# Fitting a nanobody to a putative DNA-binding protein

The surface this nanobody covers is largely helical, with small and branched hydrophobic side chains lying among charged ones. It belongs to a putative DNA-binding protein from Rhodobacterales. All structures and binding changes described here are computed, not measured.

Target sequence: MDTVDTVVGRRIRARRSALGLSQAELGRAVGVRFQQVQKYESGANRVSASRLWAIAEVLDVHISHFFEGIQAPDSGVIDGSDAPVDRLMFLQDRDSVEMVEIYSSLPPAQKRAVLAFVRTMAVDTQMSGEKVPG

Starting nanobody: EVQLVESGGGLVQPGGSLRLSCTTSTSIAVFRTLGWYRQAPGKQRELVASITRSGSTNYADSMKGRFTISRDNARNTVFLEMNNLTTEDTAVYYCNAEPWRYAADAEDYWGQGTQVTVSS

Modelled complex:
Amino acid sequence: MDTVDTVVGRRIRARRSALGLSQAELGRAVGVRFQQVQKYESGANRVSASRLWAIAEVLDVHISHFFEGIQAPDSGVIDGSDAPVDRLMFLQDRDSVEMVEIYSSLPPAQKRAVLAFVRTMAVDTQMSGEKVPG
Amino acid sequence: EVQLVESGGGLVQPGGSLRLSCTTSTSIAVFRTLGWYRQAPGKQRELVASITRSGSTNYADSMKGRFTISRDNARNTVFLEMNNLTTEDTAVYYCNAEPWRYAADAEDYWGQGTQVTVSS
């Protein structure tokens, strides 16, 4: 059974080797002796968050690289939670992002008017509001 | 211990070209930034060009278009191509390696310099 420390250590070693760096060279760059790098890479020592940040920068990867594929203990899903599913999905749509950017720059009165208008459109769409004039 | 050794300096006529090389005793992949500085007599040392590990370059305004910095990780070497040289480029040129500053008291590494003289 691999621990998180063991997986992180293996990934440090793999990336260091891909860059052609010795343990001594990595140690010099992050301010530790090569024996400490050996212990990090084997999982014998835990790597502090600040040290791992330095290692990530020196190895030219995002810090998340060392954790990819590791199951997070609480991966952000809690049964019965009010999790904001889809609240940020609009960030994948350029038109939505542009709309938010424009809205953000508006004075408060104009923000309110835009919201009132959009709310009216959303209600009309749901109701298919083709009513006979009367 | 990190050592930087410059080469390629010398005498050249105005309008001429030179290529400076700087070879390091360790992998250049461990440095945050590599660069060339120069110092003319009676003047302060000034940046000529720098290059990051990702290859992003920065040049002093007076060198733009005439000088090109590059790196060769396999040879642990950084280069400075200098074109259209003028007498005002006469200086000692120094190789510089900026380490990551995670170690206490981390200091830049400097070569001993190579003389570039532009004169007729």

Numbering runs sequentially along each chain, without an antibody scheme. Initially, the binder's CDR1 loop hydrogen-bonds to target Glu25 through Thr26 and Ser27. In CDR2, Arg53 bonds to the backbone of target Glu57 and Val58. In CDR3, Trp100 covers those same residues, while Tyr102 meets target Val30 and Ala54 and bonds to Glu57.

Each variant makes replacements in the incumbent, the best binder so far.

## CDR1 and the helix around target Glu25

Problem: What do Ile28→Leu and Val30→Ile do together?

Solution: The variant ranks higher and becomes the incumbent. Binder Val30 lies against target Leu21 and Glu25, whereas the larger isoleucine meets target Glu25 and Ala29. Binder position 28 makes no lasting contact either way. Elsewhere, binder Ala29 gains target Leu21 and binder Tyr102 settles against target Glu57, while binder Thr26 loses its hydrogen bond and Arg53 its packing on target Val58. Neither replacement can be credited alone.

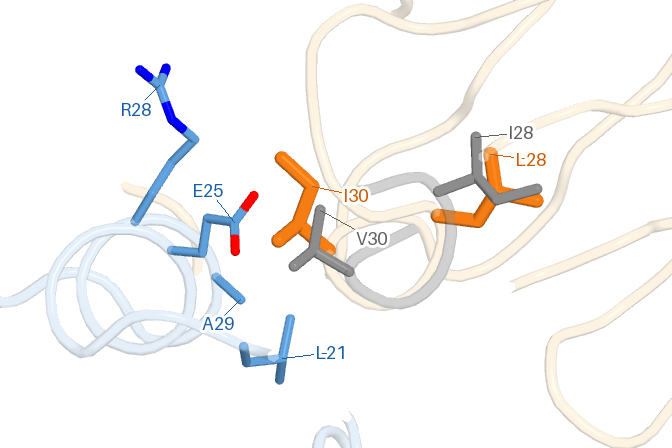
Val30→Ile and Ile28→Leu, with old side chains gray, new ones orange, and target Leu21, Glu25, Arg28 and Ala29 blue. These views use one predicted model apiece and draw its polar contacts as dashes; the text follows the consensus of the predictions, so the two can differ.

Problem: How does Ala29→Leu fare?

Solution: It is predicted to boost binding and is kept. Alanine reaches only target Leu21, but leucine also reaches Leu19, probably burying more hydrophobic surface. Binder Ile30 adds contact with target Arg28.

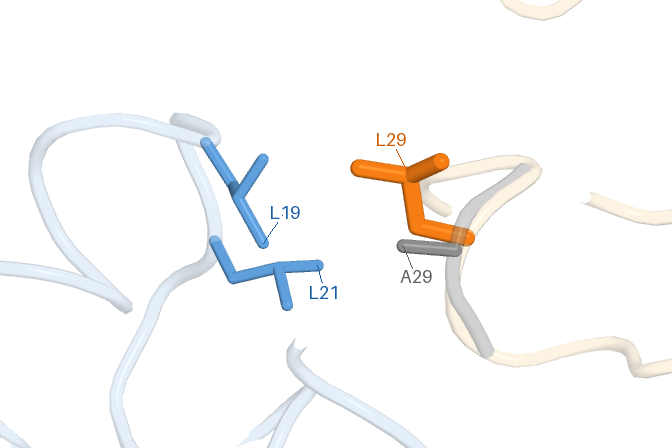
Ala29→Leu beside target Leu19 and Leu21.

## CDR3 and its neighboring loops

Problem: What follows from Ala104→Arg?

Solution: The ranking is essentially unchanged, and the incumbent stays. Alanine only grazes target Arg28 and Gly31. Arginine lies near the similarly charged target Arg33, apparently finding no useful partner.

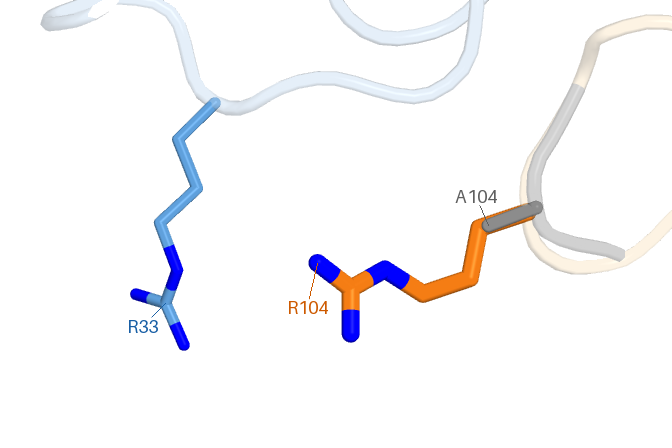
Ala104→Arg near target Arg33.

Problem: How do Leu29→Gln, Arg53→Ser and Tyr102→Phe perform together?

Solution: The calculation strongly disfavors them. Polar glutamine keeps target Leu21 but loses Leu19, and short serine gives up the bond to target Val58's backbone. Phenylalanine retains the ring's packing and adds target Val58, but lacks the hydroxyl to bond with Glu57. Binder Val2 and Ile30 also leave target Arg28. Any of these losses could contribute.

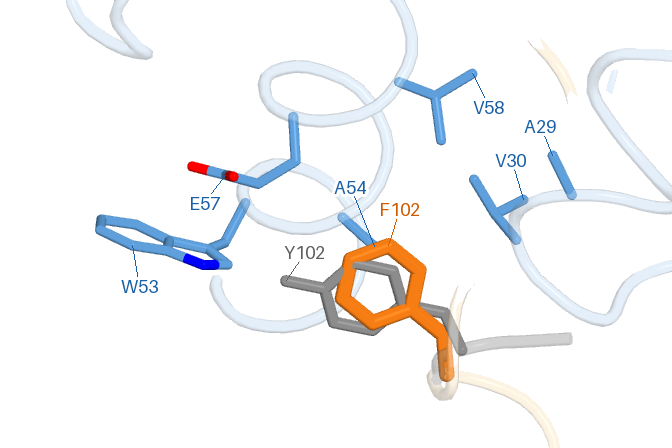
Tyr102→Phe among target Val30, Ala54, Glu57 and Val58.

Problem: What is the effect of Ala103→Glu?

Solution: The modelled interaction gets much weaker. Alanine brushes target Arg28, Ala29 and Gly31. Glutamate presses against that glycine, and binder Tyr102 loses its packing on target Glu57. A larger, charged side chain here may unsettle the loop.

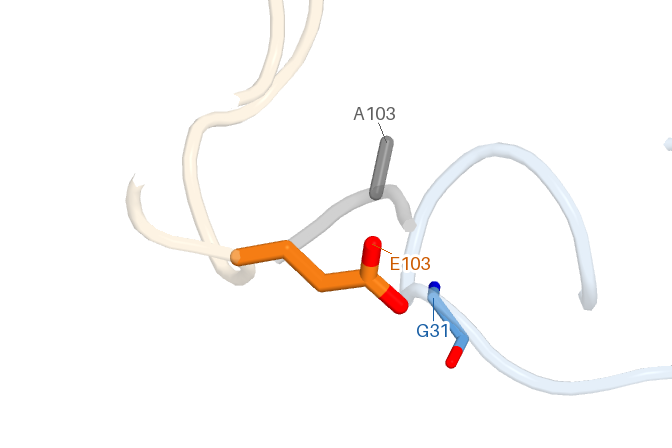
Ala103→Glu by target Gly31, with the old binder overlaid on the new pose.

Problem: Where does a variant with Ala103→Pro, Ala104→Ser and Tyr109→Asp rank?

Solution: It ranks far lower. Proline now rests on target Val30, while binder Tyr102 loses that contact and its hydrogen bond to target Glu57. Serine has no stable partner, and binder position 109 still only skims target Arg28. Rigid proline may displace the tyrosine, although its effect is not isolated.

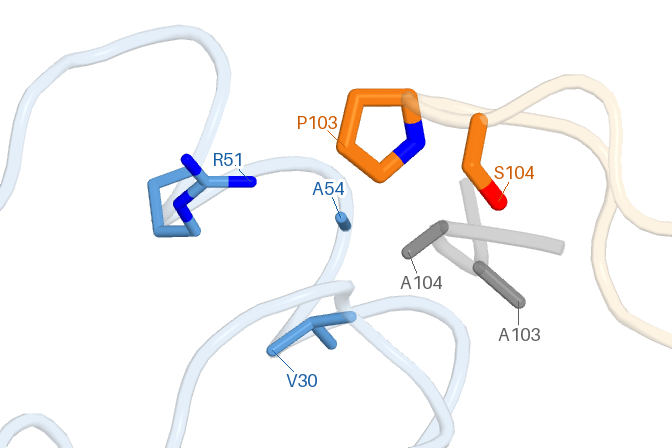
Ala103→Pro and Ala104→Ser near target Val30, Arg51 and Ala54, with the old binder overlaid on the new pose.

Problem: What happens with Thr33→Ala, Trp100→Tyr and Arg101→Gly?

Solution: The calculation favors this variant, which becomes the incumbent. Tyrosine covers target Glu57 and Val58 as tryptophan does, and binder positions 33 and 101 have no persistent target contact before or after. The contacts do not explain the gain.

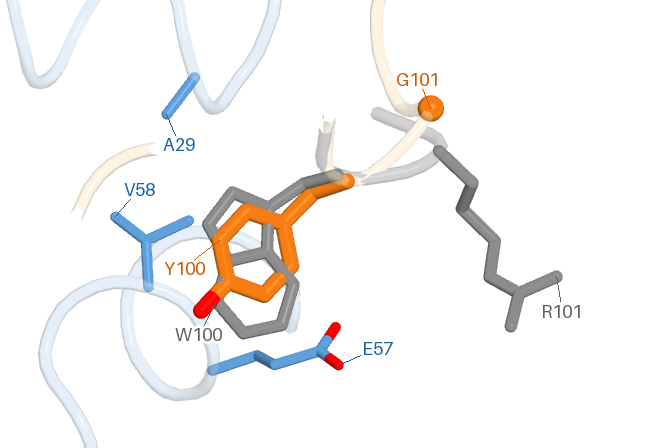
Trp100→Tyr and Arg101→Gly near target Ala29, Glu57 and Val58.

## The patch around target Glu57 and Val58

Problem: How does Tyr100→Ile compare with the incumbent?

Solution: It is predicted to diminish binding sharply. Isoleucine still touches target Glu57 and Val58, but binder Tyr102 loses target Val30. New hydrogen bonds, from binder Thr26 to target Glu25 and binder Arg53 to target Glu57's backbone, do not compensate. A flat ring may position the loop better than a branched side chain does.

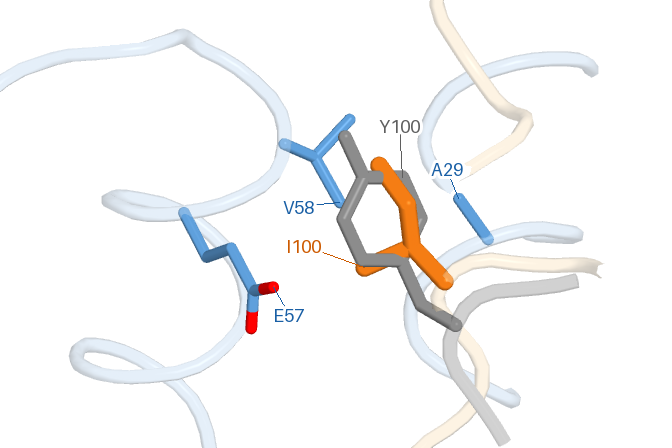
Tyr100→Ile beside target Ala29, Glu57 and Val58.

Problem: What does Tyr102→Trp do?

Solution: The variant ranks lower. Tryptophan keeps the packing on target Val30, Ala54 and Glu57 and gains a bond between its backbone and that of target Gly31. However, the hydrogen bond to Glu57 disappears, suggesting that tyrosine's hydroxyl is worth more here than a larger ring.

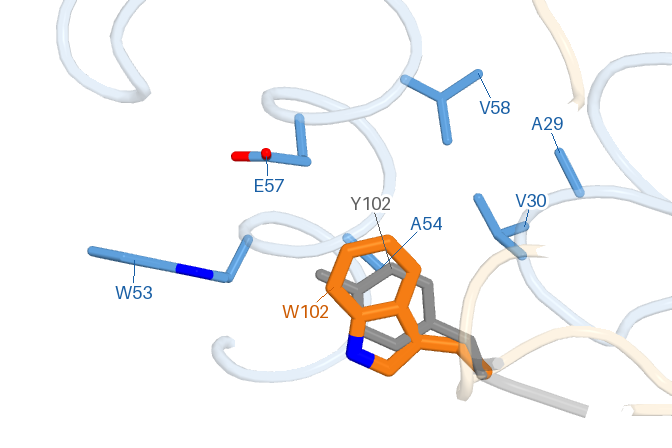
Tyr102→Trp among target Val30, Trp53, Ala54 and Glu57.

Problem: How do Arg53→Asp and Tyr100→Phe fare together?

Solution: They are heavily disfavored by the calculation. The binder cannot be placed reliably, so its new contacts are unknown. In the incumbent, Arg53 bonds to target Val58's backbone and Tyr100 covers target Glu57 and Val58. Aspartate's side chain cannot donate that bond and might be repelled by this acidic region, but phenylalanine could also contribute.

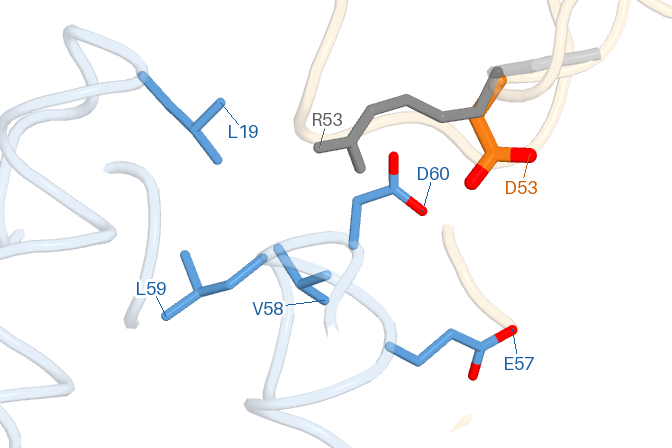
Arg53→Asp near target Glu57, Val58 and Asp60, with the variant overlaid on the earlier pose.

## CDR1 and its partners across the interface

Problem: What is the outcome of Ser27→Gly?

Solution: Predicted binding falls steeply. The backbone hydrogen bond to target Glu25 survives, so the contacts offer no explanation. Glycine's flexibility may make the loop's bound shape harder to hold.

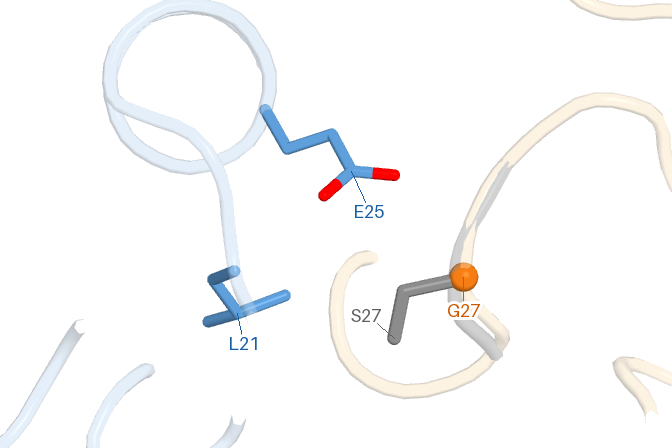
Ser27→Gly beside target Leu21 and Glu25.

Problem: What comes of pairing Arg32→Tyr with Tyr100→Phe?

Solution: The pair ranks far below the incumbent, and no trustworthy pose emerges. Beforehand, binder Arg32 only brushes target Glu57, while Tyr100 lies on target Glu57 and Val58. Losing the positive charge or the hydroxyl could matter, but phenylalanine again comes with another replacement.

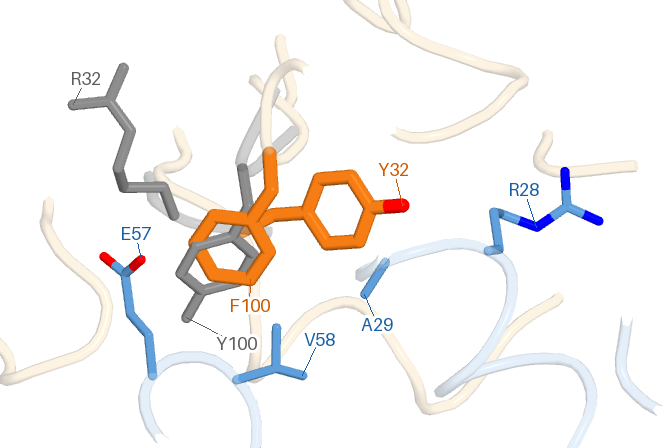
Tyr100→Phe and Arg32→Tyr near target Arg28, Ala29, Glu57 and Val58, with the variant overlaid on the earlier pose.

Problem: How does the binder respond to Ser27→Phe and Leu29→Ile?

Solution: The modelled interaction weakens greatly. Placement is too uncertain to tell whether binder position 27 still bonds to target Glu25, or position 29 still reaches target Leu19, its packing partner in the incumbent. Added bulk or branching near the backbone might distort CDR1.

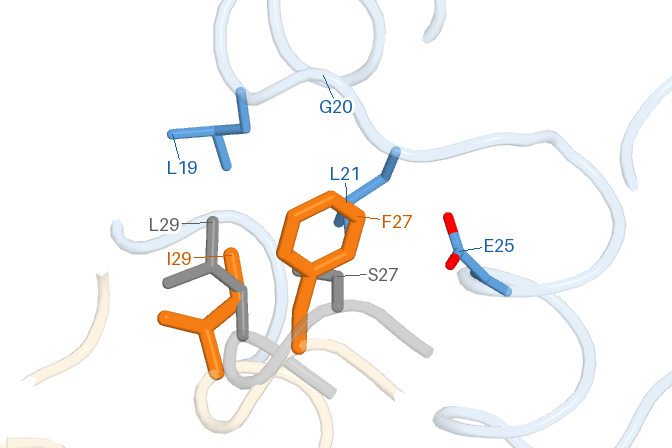
Ser27→Phe and Leu29→Ile by target Leu19, Gly20, Leu21 and Glu25.

Problem: What results from Ser27→Ala with Arg53→Leu?

Solution: The calculation strongly disfavors the combination and settles on no dependable pose. Alanine could in principle keep serine's backbone bond to target Glu25, but leucine's side chain cannot replace arginine's bond to target Val58. Their effects cannot be separated.

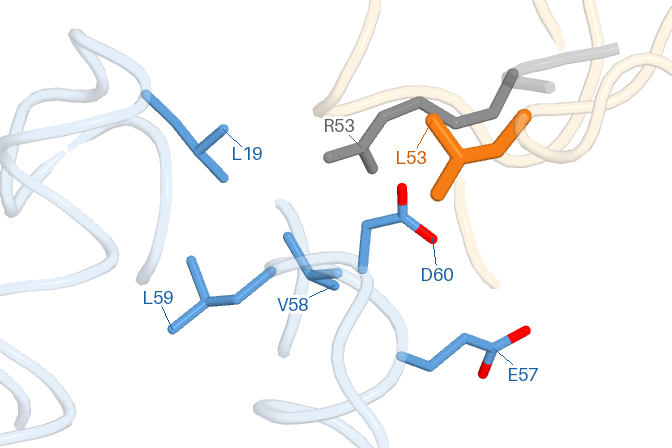
Arg53→Leu near target Leu19, Glu57, Val58 and Asp60.

Problem: Where do Leu29→Tyr and Tyr102→Arg leave the design?

Solution: It ranks much lower, with its position on the target unresolved. The original side chains cover target Leu19 and the patch of target Val30, Ala54 and Glu57, respectively. Tyrosine may be too bulky for the former site, and charged arginine may substitute poorly for a ring at the latter.

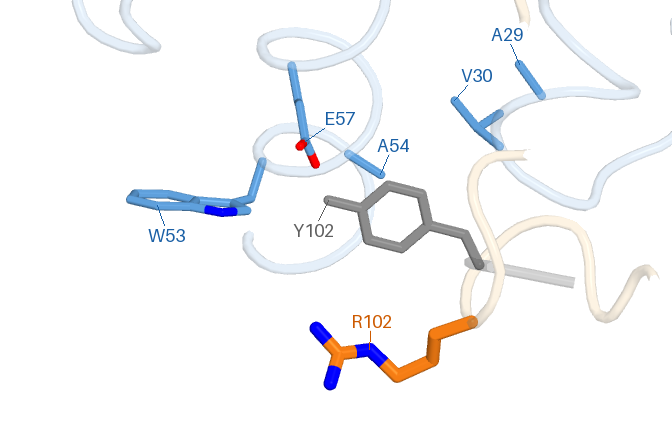
Tyr102→Arg near target Val30, Ala54 and Glu57, with the variant overlaid on the earlier pose.

Problem: What does Leu29→Thr do by itself?

Solution: It is predicted to diminish binding greatly. Threonine loses target Leu19 and only skims target Leu21 and Val58. Binder Ile30 gains target Leu21 and binder Arg53 bonds to target Glu57's backbone, without making up the difference. This suggests that the site suits leucine's hydrophobic reach and shape.

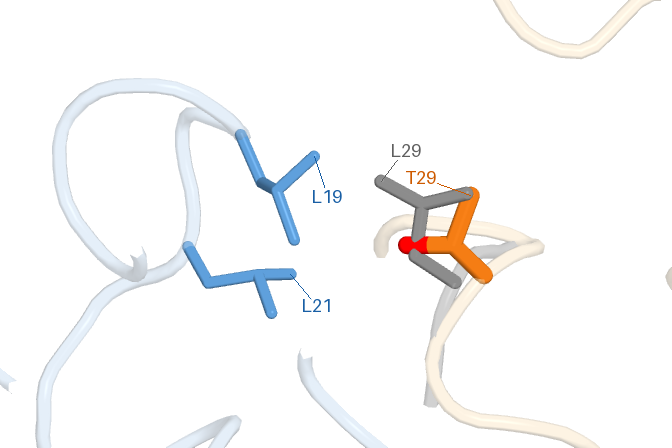
Leu29→Thr beside target Leu19 and Leu21.

Problem: How do Thr26→Arg, Arg53→Phe and Tyr109→Gln perform together?

Solution: The modelled interaction becomes far weaker, and the new contacts cannot be assigned. In the incumbent, Thr26 rests on target Glu25, Arg53 bonds to target Val58, and Tyr109 grazes target Arg28. Phenylalanine's ring cannot supply arginine's bond, which is one possible cause among several.

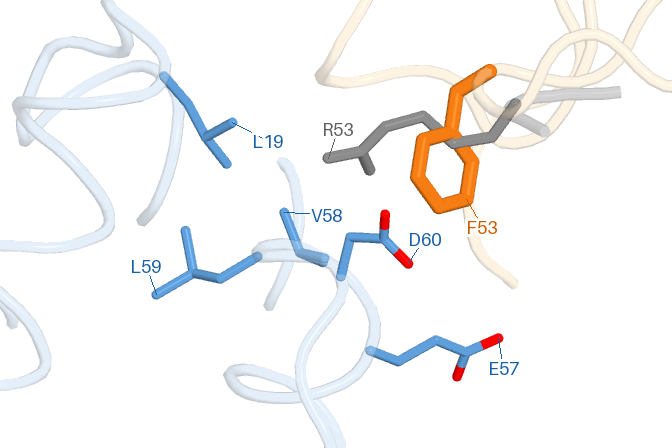
Arg53→Phe near target Leu19, Glu57, Val58 and Asp60.

## The whole interface

The best design carries Ile28→Leu, Ala29→Leu, Val30→Ile, Thr33→Ala, Trp100→Tyr and Arg101→Gly. It ranks far above the start, and its interface is confidently predicted.

Final nanobody: EVQLVESGGGLVQPGGSLRLSCTTSTSLLIFRALGWYRQAPGKQRELVASITRSGSTNYADSMKGRFTISRDNARNTVFLEMNNLTTEDTAVYYCNAEPYGYAADAEDYWGQGTQVTVSS

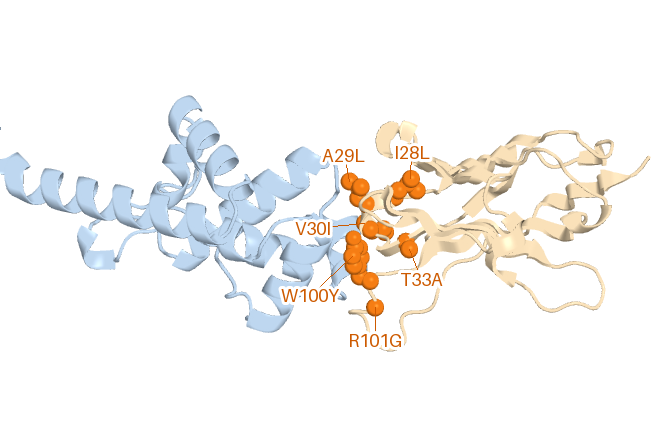
The final complex, with the target pale blue, the binder pale orange, and side chains that differ from the start as orange spheres.

In CDR1, the predictions favor Leu29 reaching target Leu19, and Ser27, whose backbone bonds to target Glu25. Binder Thr26 and Ile30 also lie against that glutamate, with the isoleucine extending to target Ala29, while framework Val2 meets target Arg28.

In CDR3, they favor aromatic side chains: Tyr100 over target Glu57 and Val58, and Tyr102 over target Val30 and Ala54 with its hydroxyl bonded to Glu57. CDR2's Arg53 supplies a long hydrogen-bond donor to target Val58's backbone. Every variant lacking it ranks far lower, though each also carries other replacements.

Single replacements argue against glycine at binder position 27, threonine at 29, isoleucine at 100, glutamate at 103 and, less severely, tryptophan at 102. Overall, the predictions favor well-fitted leucine and tyrosine side chains on the target's hydrophobic patches, with hydrogen bonds to the glutamates and backbone beside them.